# Tuning a helical minibinder against a Bacteroidota thioredoxin

Our target is a thiol-disulfide isomerase/thioredoxin from Bacteroidota: MKKLILITFLLASILTNAQSSNDDYAKSSVLKIGDSFPIFNYLDKDGKSHESSEFKGKVILINFFATWCGPCMIEMPLLEKEIWEPYKSNNNFKLISFGRDHSLNEINNFIKLKNFNFEICPDKGKLIYNQFATQYIPRNYLVDKNGKIIYISVGYSDEDFKILKGKIKSLL

Our starting binder has 77 residues: SLEDAMIRILQRIARAQEREFRRQLRKVYRWAERVRRRDGSLSPDQQEYYDDEKERLERKIRFARWQMRELKKLEKM

Here is the predicted structure of the unmutated complex.
């Protein structure tokens, strides 16, 4: 009995250690599941100002990355191929990526170099990132049509990306 | 016994987790080395990312090693 209880505890601890839901990731998110999606201003790649309220009523995927981040560079081609391409013509879906602490010029150079077709915007000074999180990239925040955050991923894993895809599909 | 079989399975899983986290940590070190060679130093935001990832991965590695030690104790029971 005592041995089996300890085995069950260690199984649970192993499963917890594998997941992105550990304390470090949870503590680093300013916004939590269930929170309302914030209203903020941003610049598009052409330097035009927008407000996040423009996304109201849509399923929204907000992604945070940096151009020098290895896991981000693994994830972004998959964002394009497996999320943006299938849903790019769906008026109820919005994908937007913010380059943490990147200037407009850095983002435009990155877009030219990588030739990604989904929306990628600057976030110089982390002004947008800091409303969502304090640490770690990449990050994904999935927002439902009611403006509520329903899923958060931190870091990249195949498992988390599969979950993200499934949730988007179920909302659309 | 069934308990012994479960312990061995968990030991393999925990060791595989440690190997994966160490692989990720090596990627962080190699990235930082490349940036230092190219630019002379990490930028402040790059340094923050490096420190955060290093601490996180080191913690996960220590936890996996602790799990393996506890499983070894249970194996001896």
């Amino acid at each position: 009995m005592k041995k089996l209880i300890l085995i069950t505890f260690l199984l649970a601890s192993i499963l917890t250690n594998a997941q992105s839901s550990n304390d470090d990731y949870a503590k680093s998110s300013v916004l939590k599941i269930g929170d309302s999606f914030p209203i903020f201003n941003y610049l598009d790649k052409d330097g035009k100002s927008h407000e996040s309220s423009e996304f109201k009523g849509k399923v929204i995927l907000i992604n945070f990355f940096a151009t020098w981040c290895g896991p981000c560079m693994i994830e972004m081609p998959l964002l394009e191929k497996e999320i943006w391409e299938p849903y790019k013509s769906n008026n109820n879906f919005k994908l937007i990526s913010f380059g943490r602490d990147h200037s407009l010029n850095e983002i435009n150079n990155f877009i030219k170099l990588k030739n990604f077709n989904f929306e990628i915007c600057p976030d110089k000074g982390k002004l947008i990132y800091n409303q969502f999180a304090t640490q770690y990239i990449p990050r994904n925040y999935l927002v439902d049509k009611n403006g509520k955050i329903i899923y958060i991923s931190v870091g990249y894993s195949d498992e988390d990306f599969k979950i993200l895809k499934g949730k988007i599909k179920s909302l659309l | 016994s069934l308990e012994d079989a479960m312990i061995r399975i968990l030991q393999r899983i925990a060791r595989a987790q440690e190997r994966e986290f160490r692989r990720q940590l090596r990627k962080v070190y190699r990235w930082a080395e490349r940036v230092r060679r190219r630019d002379g130093s990490l930028s402040p935001d790059q340094q923050e990312y490096y420190d955060d990832e290093k601490e996180r991965l080191e913690r996960k590695i220590r936890f996996a090693r602790w799990q393996m030690r506890e499983l070894k104790k249970l194996e001896k029971m």

Let's begin with the site. Both binder helices lie against the target's largely hydrophobic N-terminal helix, from K3 to A18. The binder also reaches a second patch, where the target offers aromatic W68 and Y136 and positively charged R100 and K126. All the structures and outcomes we discuss are computed rather than measured.

## 1. L10F+D45Y

Should we adopt L10F+D45Y, the predicted hold on the target is far weaker. In the starting design, binder L10 rests against target L11 and I14, while binder D45 forms salt bridges with target R100 and K126. The mutant cannot be placed reliably, so crowding and lost charge pairing are only possible causes, and we cannot separate them. The starting design remains the current lead.

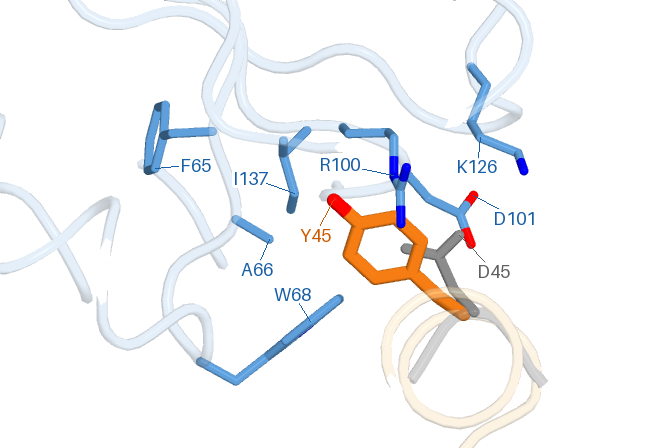
D45Y is overlaid on the earlier pose near target W68, R100, D101 and K126, with the old side chain gray, the new one orange and target residues blue. Throughout, dashed lines are the polar contacts of just the one model drawn; some don't hold up in repeat predictions, and the text doesn't count them.

## 2. K60L+L74F

Upon K60L+L74F, the complex is predicted to form about as readily. Binder position 60 exchanges hydrogen bonds to target N17 for packing against S20 and S21. Binder F74 keeps target L6 and L10 but lets go of K3 and I7. New hydrogen bonds elsewhere may offset the losses. We keep neither mutation.

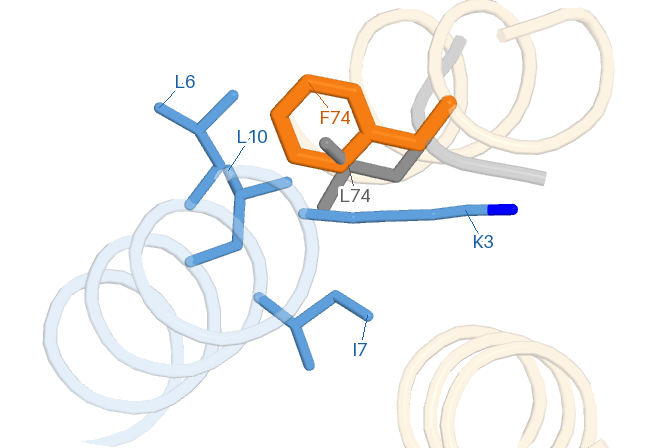
L74F is shown with target K3, L6, I7 and L10.

## 3. D4G

With D4G, the binder's modelled hold is essentially unchanged. Binder D4 forms a salt bridge with target K3, whereas glycine makes no lasting contact. That bridge apparently contributes little, as is common when water competes for the charges. The current lead stands.

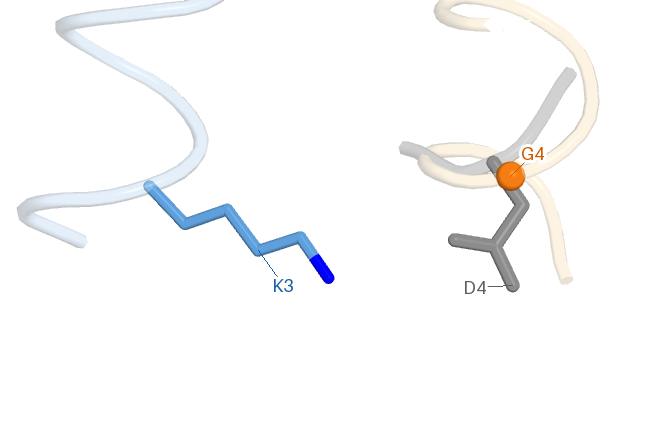
D4G is shown beside target K3.

## 4. L74V

Should we adopt L74V, we expect the target to be held about equally tightly. The smaller valine gives up leucine's contact with target L10 and the backbone hydrogen bond to K3, but sits against K3, L6 and I7. Binder M77 also picks up target K2 and L6, perhaps compensating. We stay with leucine.

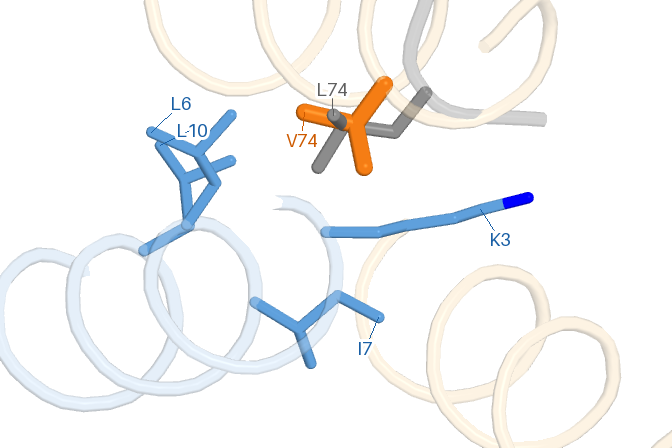
L74V appears among target K3, L6, I7 and L10.

## 5. E48K+F63M

Upon E48K+F63M, the modelled complex forms less readily. Reversing the charge at binder position 48 removes its salt bridge to target K126, leaving a lysine that only grazes Q135. Binder M63 keeps target N17 but loses S13, and packing elsewhere thins. Either mutation could be responsible, and we drop both.

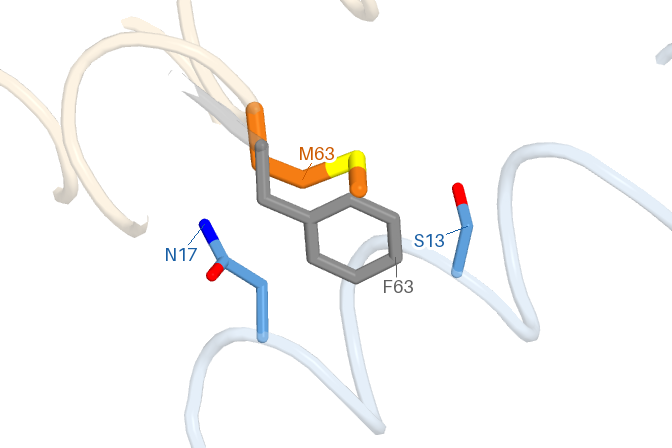
F63M is shown with target S13 and N17.

## 6. D4Q

With D4Q, the predicted hold stays about the same. Neutral glutamine merely brushes target K3, where aspartate forms a salt bridge. As with glycine, the charge pair looks dispensable, but removing it brings no advantage, so D4 stays.

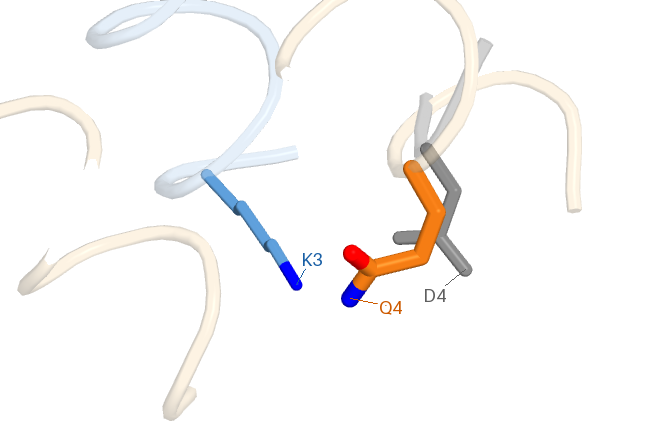
D4Q appears beside target K3.

## 7. I13M

Should we adopt I13M, the target is predicted to be held more tightly. Both side chains lie against target I14, so the contacts alone don't explain the gain. Perhaps flexible methionine fits the surface better, or suits the binder's helix better than beta-branched isoleucine. This design becomes the current lead.

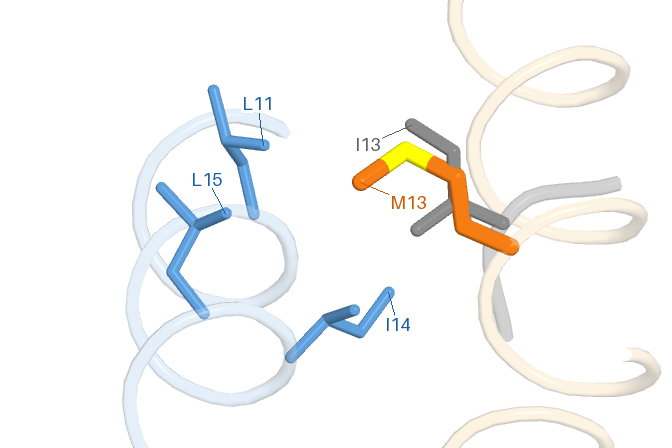
I13M is shown with target L11, I14 and L15.

## 8. Q17R

Upon Q17R, the complex is expected to form less readily. In the current lead, binder Q17 hydrogen-bonds to target N17 and the backbone of target I14. Arginine retains the packing against target A18 but loses those bonds, plausibly because it is too long to position its polar end there. We leave it behind.

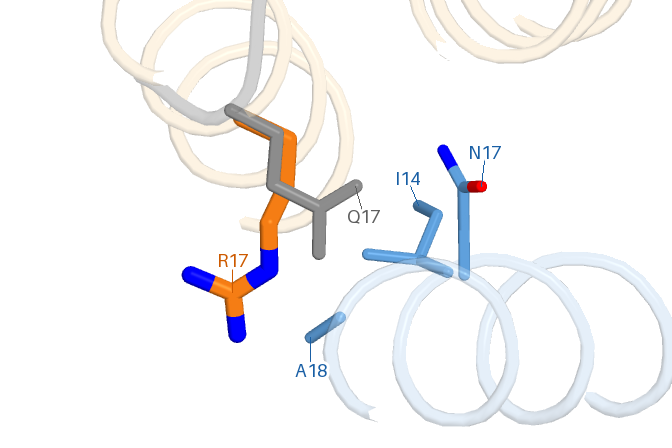
Q17R appears with target I14, N17 and A18.

## 9. Q67N

With Q67N, the computed hold tightens. The shorter amide still hydrogen-bonds to target S13 and touches I14, although the bond to the S13 backbone disappears, as does binder F63's contact with S13. Those losses don't explain an improvement, though a shorter side chain may sacrifice less freedom on binding. We carry Q67N forward alongside I13M.

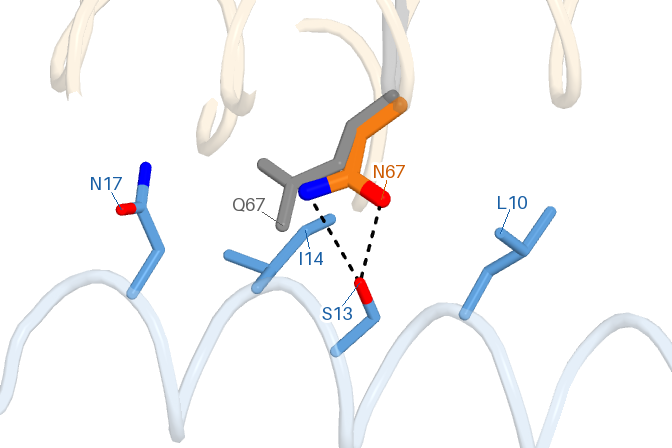
Q67N is shown among target L10, S13, I14 and N17.

## 10. L74Q

Should we adopt L74Q, we expect the target to be held more weakly. Glutamine preserves the backbone hydrogen bond to target K3 and contact with L6, but loses I7 and L10. Recall that phenylalanine and valine are tolerated here: hydrophobic character seems to matter more than exact shape. Leucine stays.

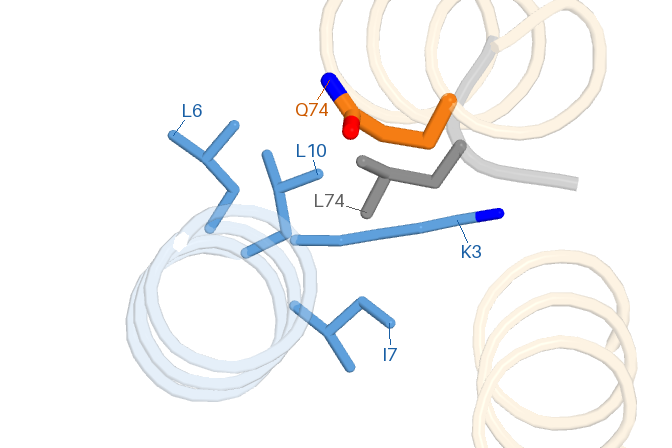
L74Q appears with target K3, L6, I7 and L10.

## 11. Q17N+F63K

Upon Q17N+F63K, the complex is predicted to form more readily. Binder N17 keeps the hydrogen bond to the target's I14 backbone, loses the one to target N17, and rests against A18. Binder K63 touches target N17, as phenylalanine does. Nearby, binder M13 gains target L15 and binder A14 gains target I14, suggesting that the helices settle together more snugly. We cannot credit either mutation alone, and both enter the current lead.

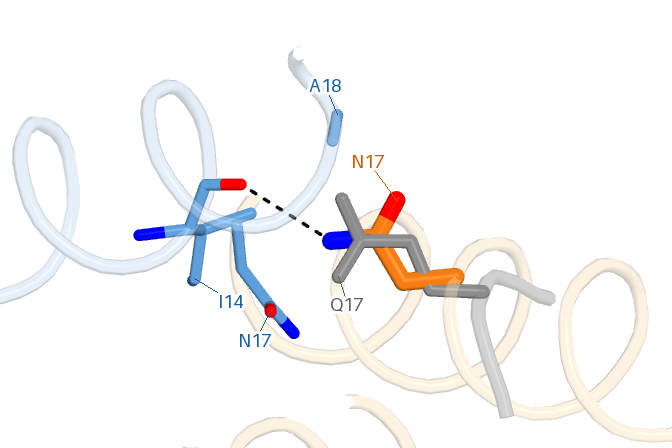
Q17N is shown with target I14, N17 and A18.

## 12. D45E+E53Q

With D45E+E53Q, the modelled hold loosens sharply. Glutamate preserves the charge at binder position 45, yet the salt bridges to target R100 and K126 vanish. Binder E48 also loses target K126, and binder Y49 loses target I137. Binder position 53 goes from grazing target Y136 to having no stable partner. Disrupted charge pairing is a plausible cause, although neither mutation is tested alone. We discard both.

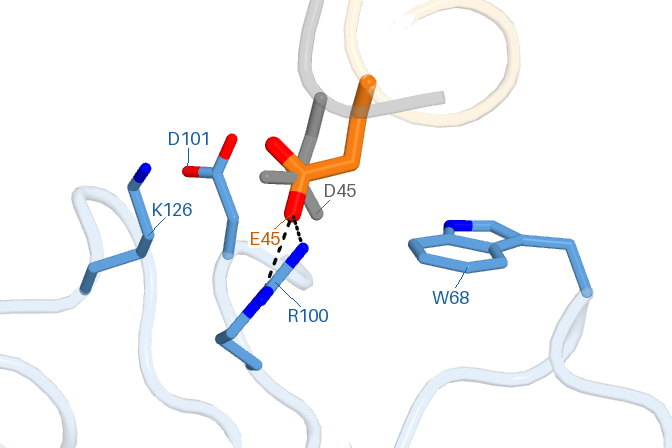
D45E appears near target W68, R100, D101 and K126.

## 13. E3H

Should we adopt E3H, the target is predicted to be held about as tightly. Histidine lies against target K3 and I7 just as glutamate does, suggesting that this contact needs no negative charge. The current lead is unchanged.

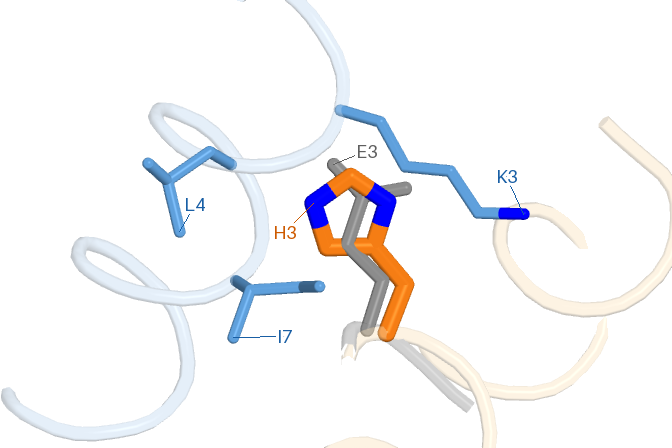
E3H is shown with target K3, L4 and I7.

## 14. N17F

Upon N17F, the computed complex forms less readily. Phenylalanine touches target I14 and A18 but cannot supply asparagine's hydrogen bond to the I14 backbone, and binder M13 loses target L15. Together with the arginine result, this suggests that a well-placed hydrogen bond is worth more here than bulk. We keep asparagine.

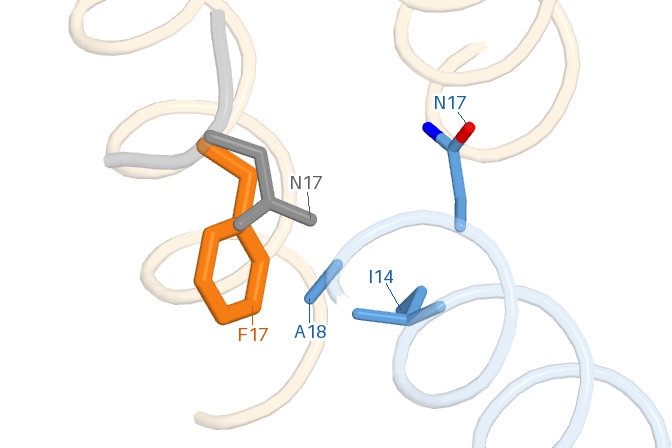
N17F appears with target I14, N17 and A18.

## 15. R59N

With R59N, the predicted hold is much the same. Binder R59 forms a salt bridge with target D24, which the shorter asparagine hardly reaches. Here is another charge pair that seems to add little. We retain arginine.

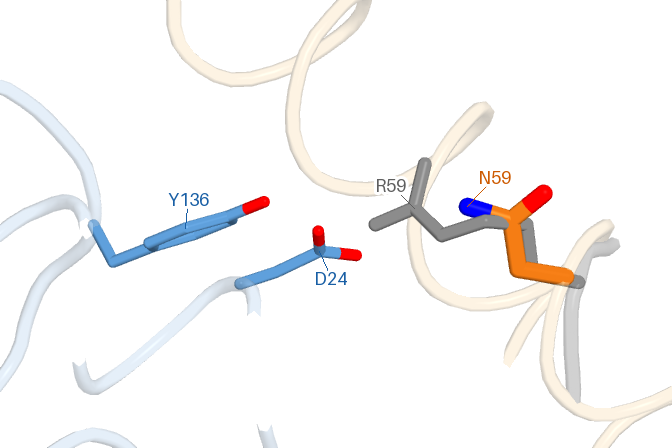
R59N is shown with target D24 and Y136.

## 16. W31Y

Should we adopt W31Y, we expect a similarly tight hold. Binder W31 leans on target W68 and hydrogen-bonds to its backbone, whereas tyrosine touches target G70. Binder Y50 takes over both interactions with W68, which may explain the even result. We keep tryptophan.

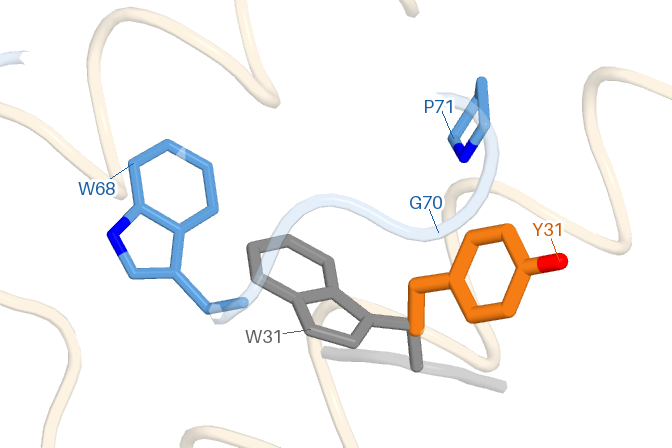
W31Y appears with target W68, G70 and P71.

## What this target wants from a binder

Our best design carries I13M+Q17N+F63K+Q67N. It is predicted to bind far better than the start, with a confidently modelled interface.

Here is its sequence: SLEDAMIRILQRMARANEREFRRQLRKVYRWAERVRRRDGSLSPDQQEYYDDEKERLERKIRKARWNMRELKKLEKM

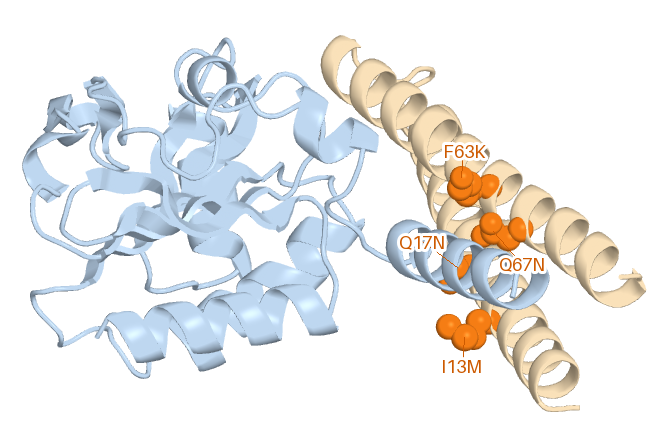
The final complex shows the target in pale blue and the binder in pale orange, with the mutated side chains as orange spheres.

So what do we take away? Along the target's N-terminal helix, the predictions favor a hydrophobic binder face that includes L10, methionine at 13 and a nonpolar residue at 74. They also favor short amides at binder positions 17 and 67, hydrogen-bonding to the target's I14 backbone and S13 respectively, though the gain with asparagine at 17 is seen only alongside lysine at 63.

At the second patch, the favored designs keep binder D45 and E48 paired with the target's positive charges, and aromatic side chains against target W68. Binder positions 3, 4 and 59 appear more forgiving.

Finally, the predictions argue against arginine or phenylalanine at binder position 17, and against polar glutamine at 74. They also suggest caution at 45 and 48, where every paired mutation tried fares worse, even one that preserves D45's negative charge.